User: An isoleucine on a strand of ThiS, a thiamine biosynthesis protein from Saprospira grandis, lies amid the surface this nanobody is modelled to cover.

Target: MLQDSHTYAIKEPPKLLSSMPNAIQIFLNGQAMSCPQNYSLFQLLQQLKKENEGGLALALNQEVIPKALWANTFLKNQDQVLLITATQGG

Starting nanobody: DVQLVESGGGLVQAGGSLGLSCAASGTISSDNAMGWYRQAPGKQREMVATSNNEGTTYYADSAKGRFTISRDNAKNTVYLQMNSLKPEDTAVYYCNYLPRTGDDDWRPYWGQGTQVTVSS

Modelled complex:
Amino acid sequence: MLQDSHTYAIKEPPKLLSSMPNAIQIFLNGQAMSCPQNYSLFQLLQQLKKENEGGLALALNQEVIPKALWANTFLKNQDQVLLITATQGG
Amino acid sequence: DVQLVESGGGLVQAGGSLGLSCAASGTISSDNAMGWYRQAPGKQREMVATSNNEGTTYYADSAKGRFTISRDNAKNTVYLQMNSLKPEDTAVYYCNYLPRTGDDDWRPYWGQGTQVTVSS
């Protein structure tokens, strides 16, 4: 039965993410989420509305990824993404 | 350079509690994150909890409601209070210090790790 949906305190899961074929699971700041296959780190930032925010650190599987590489670094299933904002933007 | 001193690990029965601490010393950046990661045998290292110097915290789903990260910025020290421990929390726990070293530059530092073992 569908009891698992209530454990995350969300009335409905995001339908766009759940309906994407070949979606992968990643962990953003320790929380599981679905995203499309071949998503880049930059596309993830766009989805989060943070692509223009300064002072960000992005680490992929505990390796810091420089800003110049965000658009060309692609997520894989079970990747762990850490997104940290400093005290002030850049 | 930066040095990290971890303490607080050990053996505890399921349902018990442990507190971890990690002090950073040396060249300390005012813009930084500190956090705790863990690695169980045969698994990849995973984030448990992270805190930036403004007090924003992030928790892995497995830690929410049971673990609390806190920090003392005056001592450059991060703490992890772990309650309601389960055997699946058994792992080596690593302190991470992630200072900002330039506009877009961040350089991670890692502790040596401390073993936490939760017996049933």
């Amino acid at each position: 039965m569908l009891q698992d949906s209530h454990t995350y305190a969300i009335k409905e899961p995001p339908k766009l993410l759940s309906s994407m074929p070949n979606a992968i699971q990643i962990f953003l700041n320790g929380q599981a989420m679905s995203c499309p296959q071949n998503y880049s780190l930059f596309q993830l930032l766009q989805q989060l509305k943070k692509e223009n925010e300064g002072g960000l650190a992005l680490a992929l599987n505990q390796e810091v990824i420089p800003k110049a590489l965000w658009a060309n670094t692609f997520l894989k299933n079970q990747d762990q993404v850490l997104l940290i904002t400093a005290t002030q933007g850049g | 350079d930066v040095q990290l001193v971890e303490s607080g690990g050990g053996l505890v029965q399921a349902g018990g509690s442990l507190g971890l601490s990690c002090a950073a010393s040396g060249t300390i950046s005012s813009d930084n994150a500190m956090g705790w990661y863990r690695q169980a045998p045969g698994k990849q290292r995973e984030m448990v909890a992270t805190s930036n110097n403004e007090g924003t915290t992030y928790y892995a789903d497995s830690a929410k409601g049971r673990f609390t990260i806190s920090r003392d910025n005056a001592k450059n020290t991060v703490y992890l209070q772990m309650n309601s421990l389960k055997p699946e929390d058994t792992a080596v726990y690593y302190c991470n210090y992630l200072p900002r070293t330039g506009d877009d530059d961040w350089r991670p530092y890692w502790g040596q790790g401390t073993q936490v073992t939760v017996s049933s």

How should I read the results of mutating the nanobody?

Reply: Every structure and effect on binding here is computed, not measured. Each step is compared with the incumbent, the best design so far. Numbering is sequential along each chain, not by an antibody scheme.

User: Binder Trp106 in CDR3 packs against target Leu56, Ala57 and Ala86, and hydrogen-bonds to the Leu56 backbone. Binder Asn52 grazes target Thr85, and binder Leu98 grazes Ala57, Val64 and Leu82. Is N52Y+L98I+W106Y deleterious to binding?

Reply: Yes, severely so in the prediction. No reliable pose emerges. Tyrosine may not reproduce the indole's packing and hydrogen bond, but any of the three mutations could be responsible.

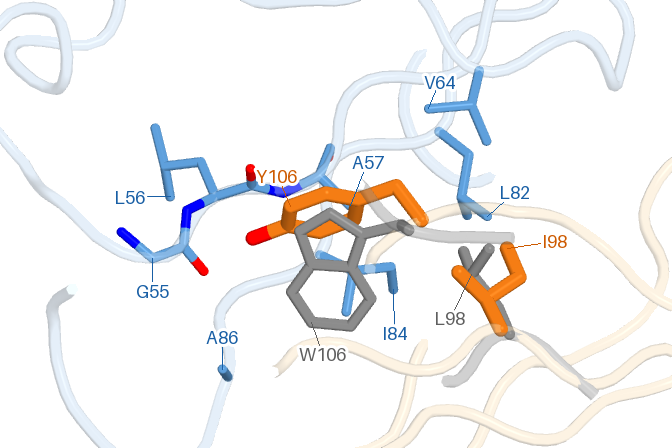
W106Y and L98I near target Leu56, Ala57 and Leu82, with old side chains gray, new ones orange and target residues blue. These views use one predicted model apiece and draw its polar contacts as dashes; some don't hold up in repeat predictions, and the text doesn't count them.

User: In CDR2, Glu54 rests on target Thr87, Asn52 skims target Thr85, and Gly55 has no lasting contact. What happens to binding in the N52K+E54V+G55E variant?

Reply: It likely drops sharply, and the placement becomes uncertain. Rearranging charges while removing a flexible glycine might disturb the loop.

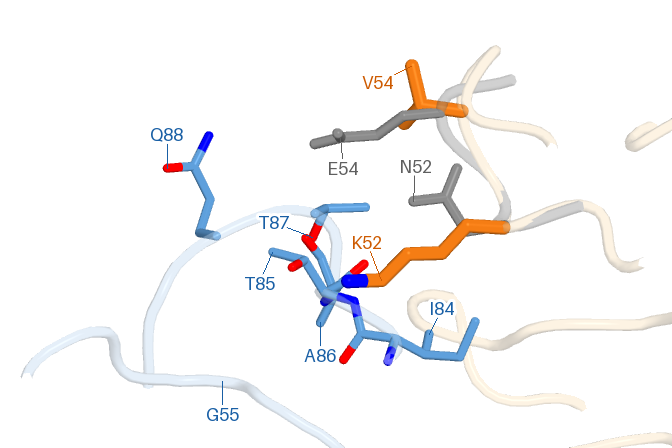
N52K and E54V near target Thr85 and Thr87.

User: Asp31 in CDR1 contacts target Ala86 and hydrogen-bonds to Thr87, while Tyr59 in CDR2 brushes target Asn29, Gly30 and Gln31. Does D31Q+Y59L+W106F make this binder stickier?

Reply: No, it is predicted to be far less sticky, with no dependable pose. Phenylalanine lacks tryptophan's hydrogen-bond donor and glutamine changes aspartate's reach and charge, though neither effect is isolated.

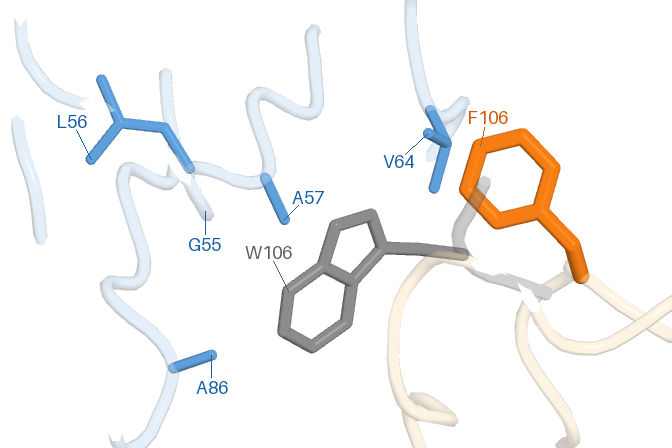
W106F near target Leu56, Ala57 and Ala86.

User: Arg100 in CDR3 leans on target Ala86. Explain what R100N does to binding.

Reply: It greatly impairs predicted binding, leaving the docking unresolved. Short, polar asparagine may be a poor substitute for arginine's long carbon chain beside a methyl group.

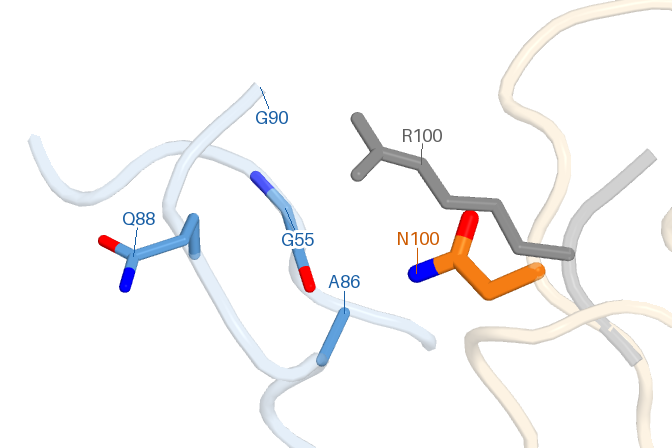
R100N near target Ala86 and Gln88.

User: Tyr58 in CDR2 lies against target Asn29 and Ile84. Is changing it along with the lightly touching Asn52 and Tyr59, in N52L+Y58F+Y59H, deleterious?

Reply: Yes, strongly, as modelled, and no trustworthy pose remains. Phenylalanine keeps the ring, so the cause could be the missing hydroxyl or either other mutation.

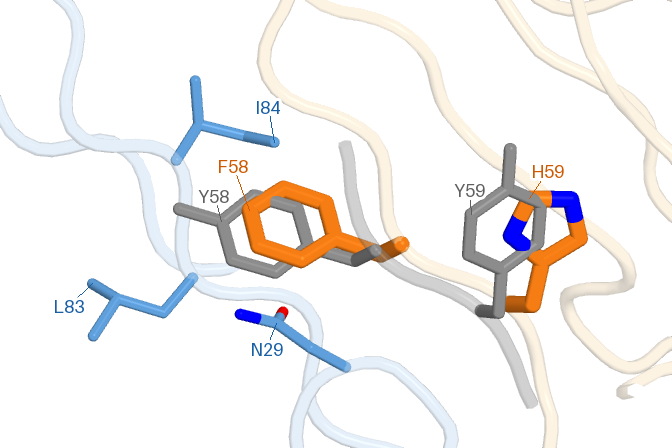
Y58F and Y59H with target Asn29 and Ile84.

User: Asp103 in CDR3 makes no sustained contact. What happens when it changes with those two tyrosines, in Y58R+Y59K+D103N?

Reply: Binding likely falls steeply, without a convincing pose. Lost aromatic packing and added positive charge are both plausible causes.

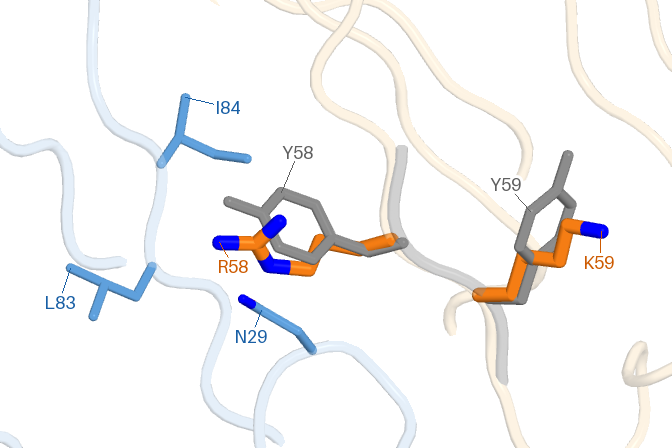
Y58R and Y59K with target Asn29 and Ile84.

User: Does R100F, replacing the arginine against target Ala86, make the binder stickier?

Reply: No, much less sticky by prediction, with no settled placement. Hydrophobicity alone seems insufficient here, and a rigid ring may fit badly.

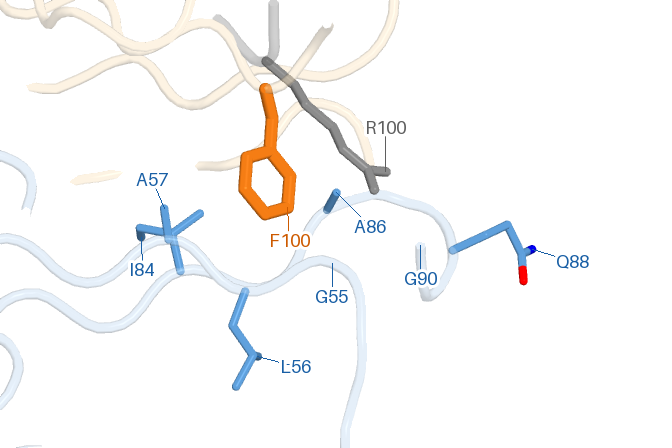
R100F near target Ala57, Ile84 and Ala86.

User: Explain what E54G does by removing the side chain that rests on target Thr87.

Reply: It enhances predicted binding and becomes the incumbent. Gly54 hardly reaches Thr87, while binder Asn52 now sits against it. Shedding a charge or freeing the CDR2 backbone may be worth more than the glutamate's contact.

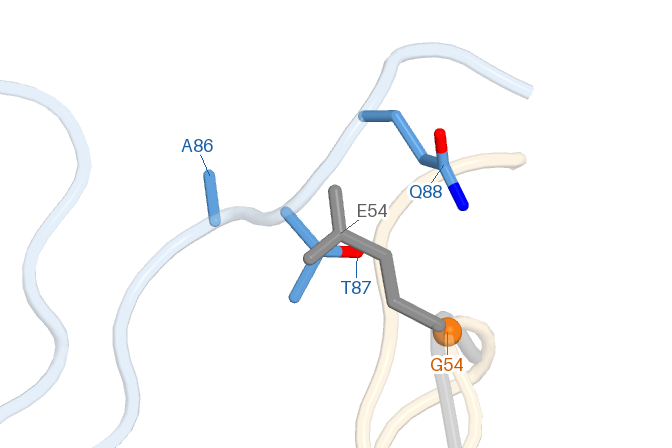
E54G near target Ala86, Thr87 and Gln88.

User: Pro108 in CDR3 packs against target Val64. Is P108M deleterious?

Reply: Yes, expected binding declines. The nanobody docks differently, with Met108 against target Pro36, Tyr39 and Gln43. Losing proline's rigidity may allow this shift.

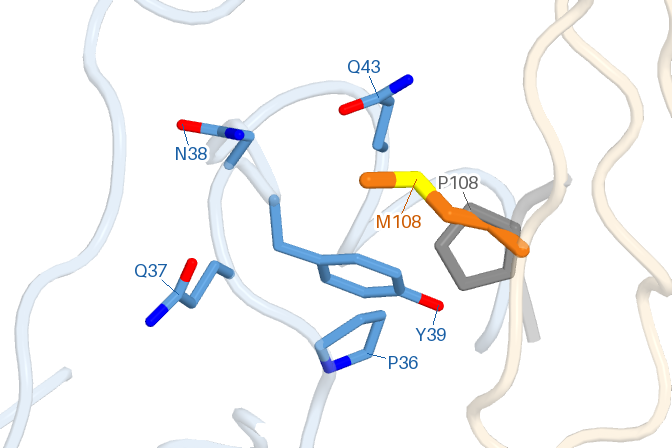
P108M near target Pro36, Tyr39 and Gln43.

User: Binder Asn52, Arg100 and Pro108 meet target Thr87, Ala86 and Val64, respectively. What happens in the N52T+R100L+P108M variant?

Reply: Binding likely goes up, making this the incumbent. Leu100 covers target Ile84 and Ala86, Met108 meets Gln62, and Thr52 just reaches Ile84. Binder Ala60 and Asp61 gain packing on target Gly30 and Gln31, while binder Ala33, Arg45 and Thr50 lose some. Leucine may suit this nonpolar patch, but the gain belongs to the trio. P108M was unfavorable alone, so its effect appears to depend on context.

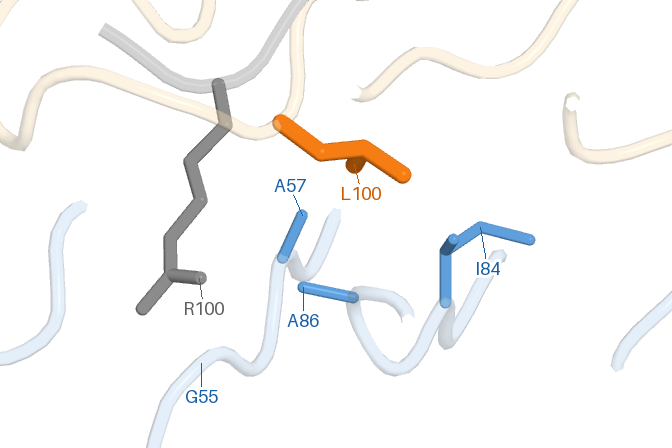
R100L near target Ile84 and Ala86.

User: Binder Tyr58 now packs only on target Asn29. Does Y58S make the binder stickier?

Reply: No, the predicted loss is large, and the pose becomes unreliable. Serine retains a hydroxyl, which suggests that tyrosine's ring or reach matters.

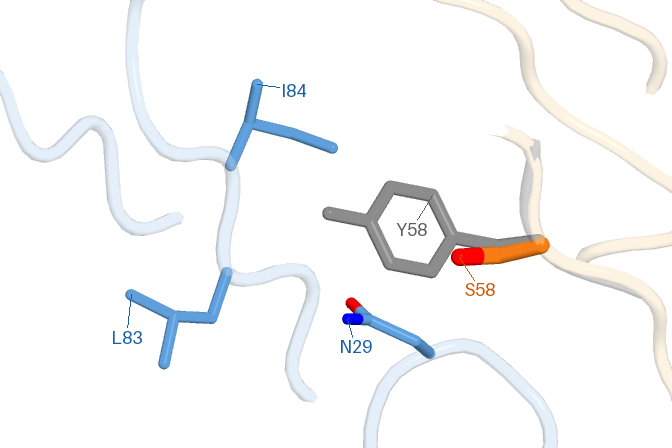
Y58S near target Asn29 and Ile84.

User: Pro99 in CDR3 has no persistent contact with the target. Explain what P99A does.

Reply: It enhances computed binding and is carried forward. Ala99 stays off the target too, but binder Ala33, Thr52 and Leu98 now pack around target Ile84. Leu100 gives up Ile84 and Ala86, and Ala60 leaves Gly30. Releasing the proline probably lets the loops resettle.

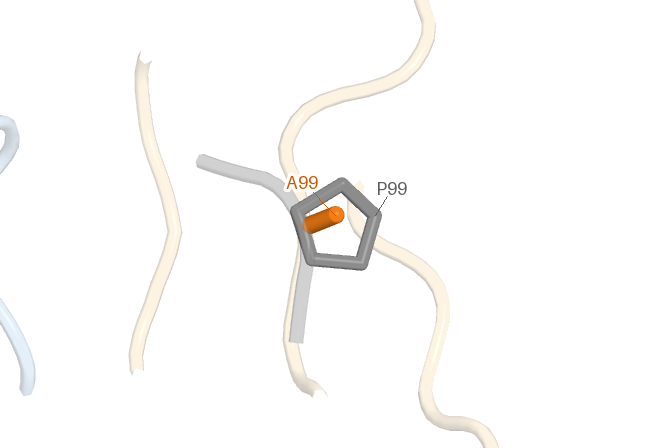
P99A in the binder, with no target residue close enough to draw.

User: Binder Tyr58 again spans target Asn29 and Ile84. Is Y58P deleterious?

Reply: Yes, modelled binding weakens. Pro58 keeps Asn29 but misses Ile84, and binder Ala60 returns to target Gly30. As with serine, the smaller residue seems unable to replace tyrosine's broad surface.

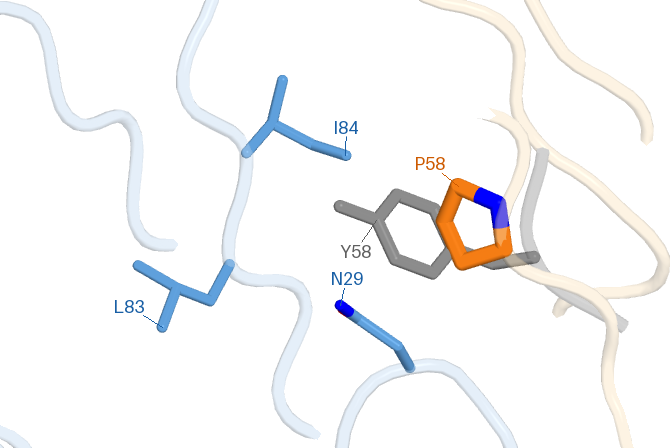
Y58P near target Asn29 and Ile84.

User: Binder Tyr59 only brushes target Asn29, Gly30 and Gln31. What happens in the Y59T variant?

Reply: Binding likely stays put, so the incumbent stands. Thr59 still grazes Asn29, suggesting that this ring contributes little.

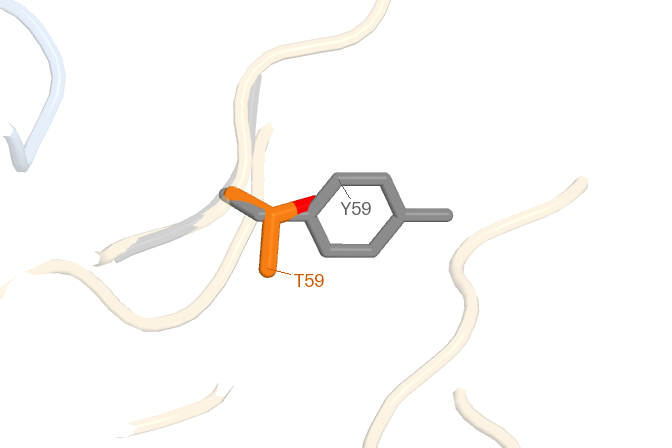
Y59T in the binder, with no target residue close enough to draw.

User: Binder Asp31 packs on target Ala86 and hydrogen-bonds to both the side chain and backbone of Thr87. Binder Leu98 contacts target Ile84, and Tyr59 remains peripheral. Does D31L+Y59L+L98T make the binder stickier?

Reply: No, it is expected to be far less sticky, with no credible pose. Leucine cannot make aspartate's side-chain hydrogen bonds, and threonine offers Ile84 less nonpolar surface, so either could contribute.

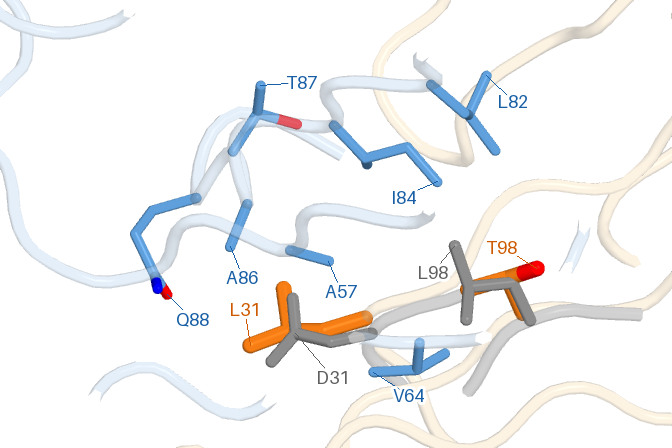
D31L and L98T near target Ile84, Ala86 and Thr87.

User: Asn53 in CDR2 lightly touches target Thr87. Explain what N53S does.

Reply: It leaves predicted binding essentially unchanged and is not kept. Ser53 has no regular contact, so that touch seems dispensable.

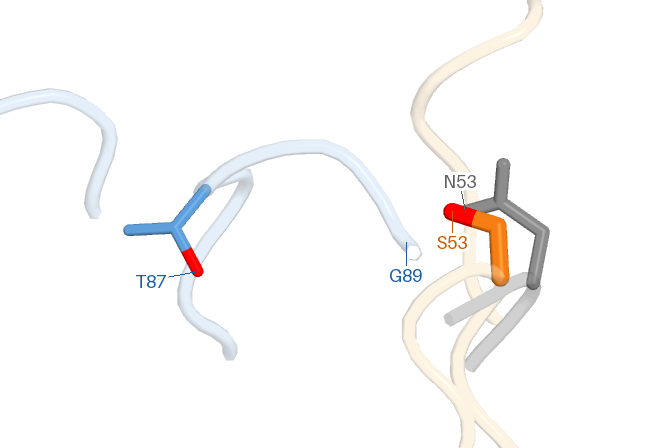
N53S with target Thr87 and Gly89.

User: Which design comes out best, and what does this target want?

Reply: The best carries N52T+E54G+P99A+R100L+P108M. It has a confident modelled interface and is predicted to bind far better than the starting nanobody.

Best design: DVQLVESGGGLVQAGGSLGLSCAASGTISSDNAMGWYRQAPGKQREMVATSTNGGTTYYADSAKGRFTISRDNAKNTVYLQMNSLKPEDTAVYYCNYLALTGDDDWRMYWGQGTQVTVSS

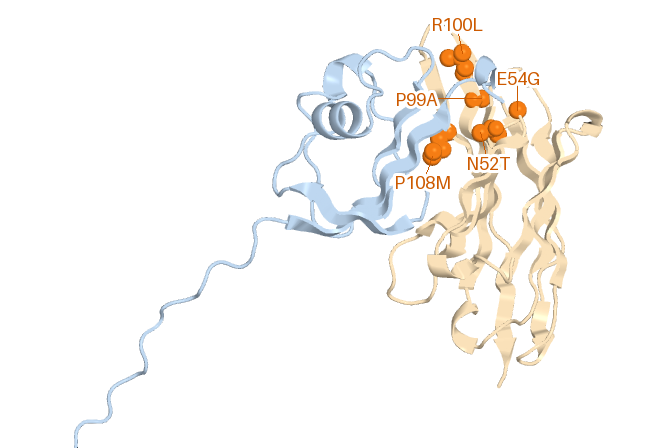
The whole final complex, with the target pale blue, the binder pale orange and side chains that differ from the start as orange spheres.

The predictions favor surrounding target Ile84 with small or nonpolar side chains, here binder Ala33, Thr52 and Leu98, plus a tyrosine at 58 that also reaches target Asn29. They favor keeping Asp31 to hydrogen-bond with target Thr87 and Trp106 to cover target Leu56, Ala57 and Ala86, although neither was mutated alone.

Binder Met108 packs on target Val64 and Gln62, where framework Tyr37 and Trp110 join it. Framework Arg45 and Met47 hydrogen-bond through backbone to target Gln80, and binder Asp61 bonds to the backbones of target Gly30 and Ala32. These framework positions were never varied.

In the loops, the predictions favor glycine at 54 and alanine at 99, while 53 and 59 tolerate the small polar replacements tried. They disfavor serine or proline at 58, asparagine or phenylalanine at 100, and methionine at 108 without its accompanying mutations.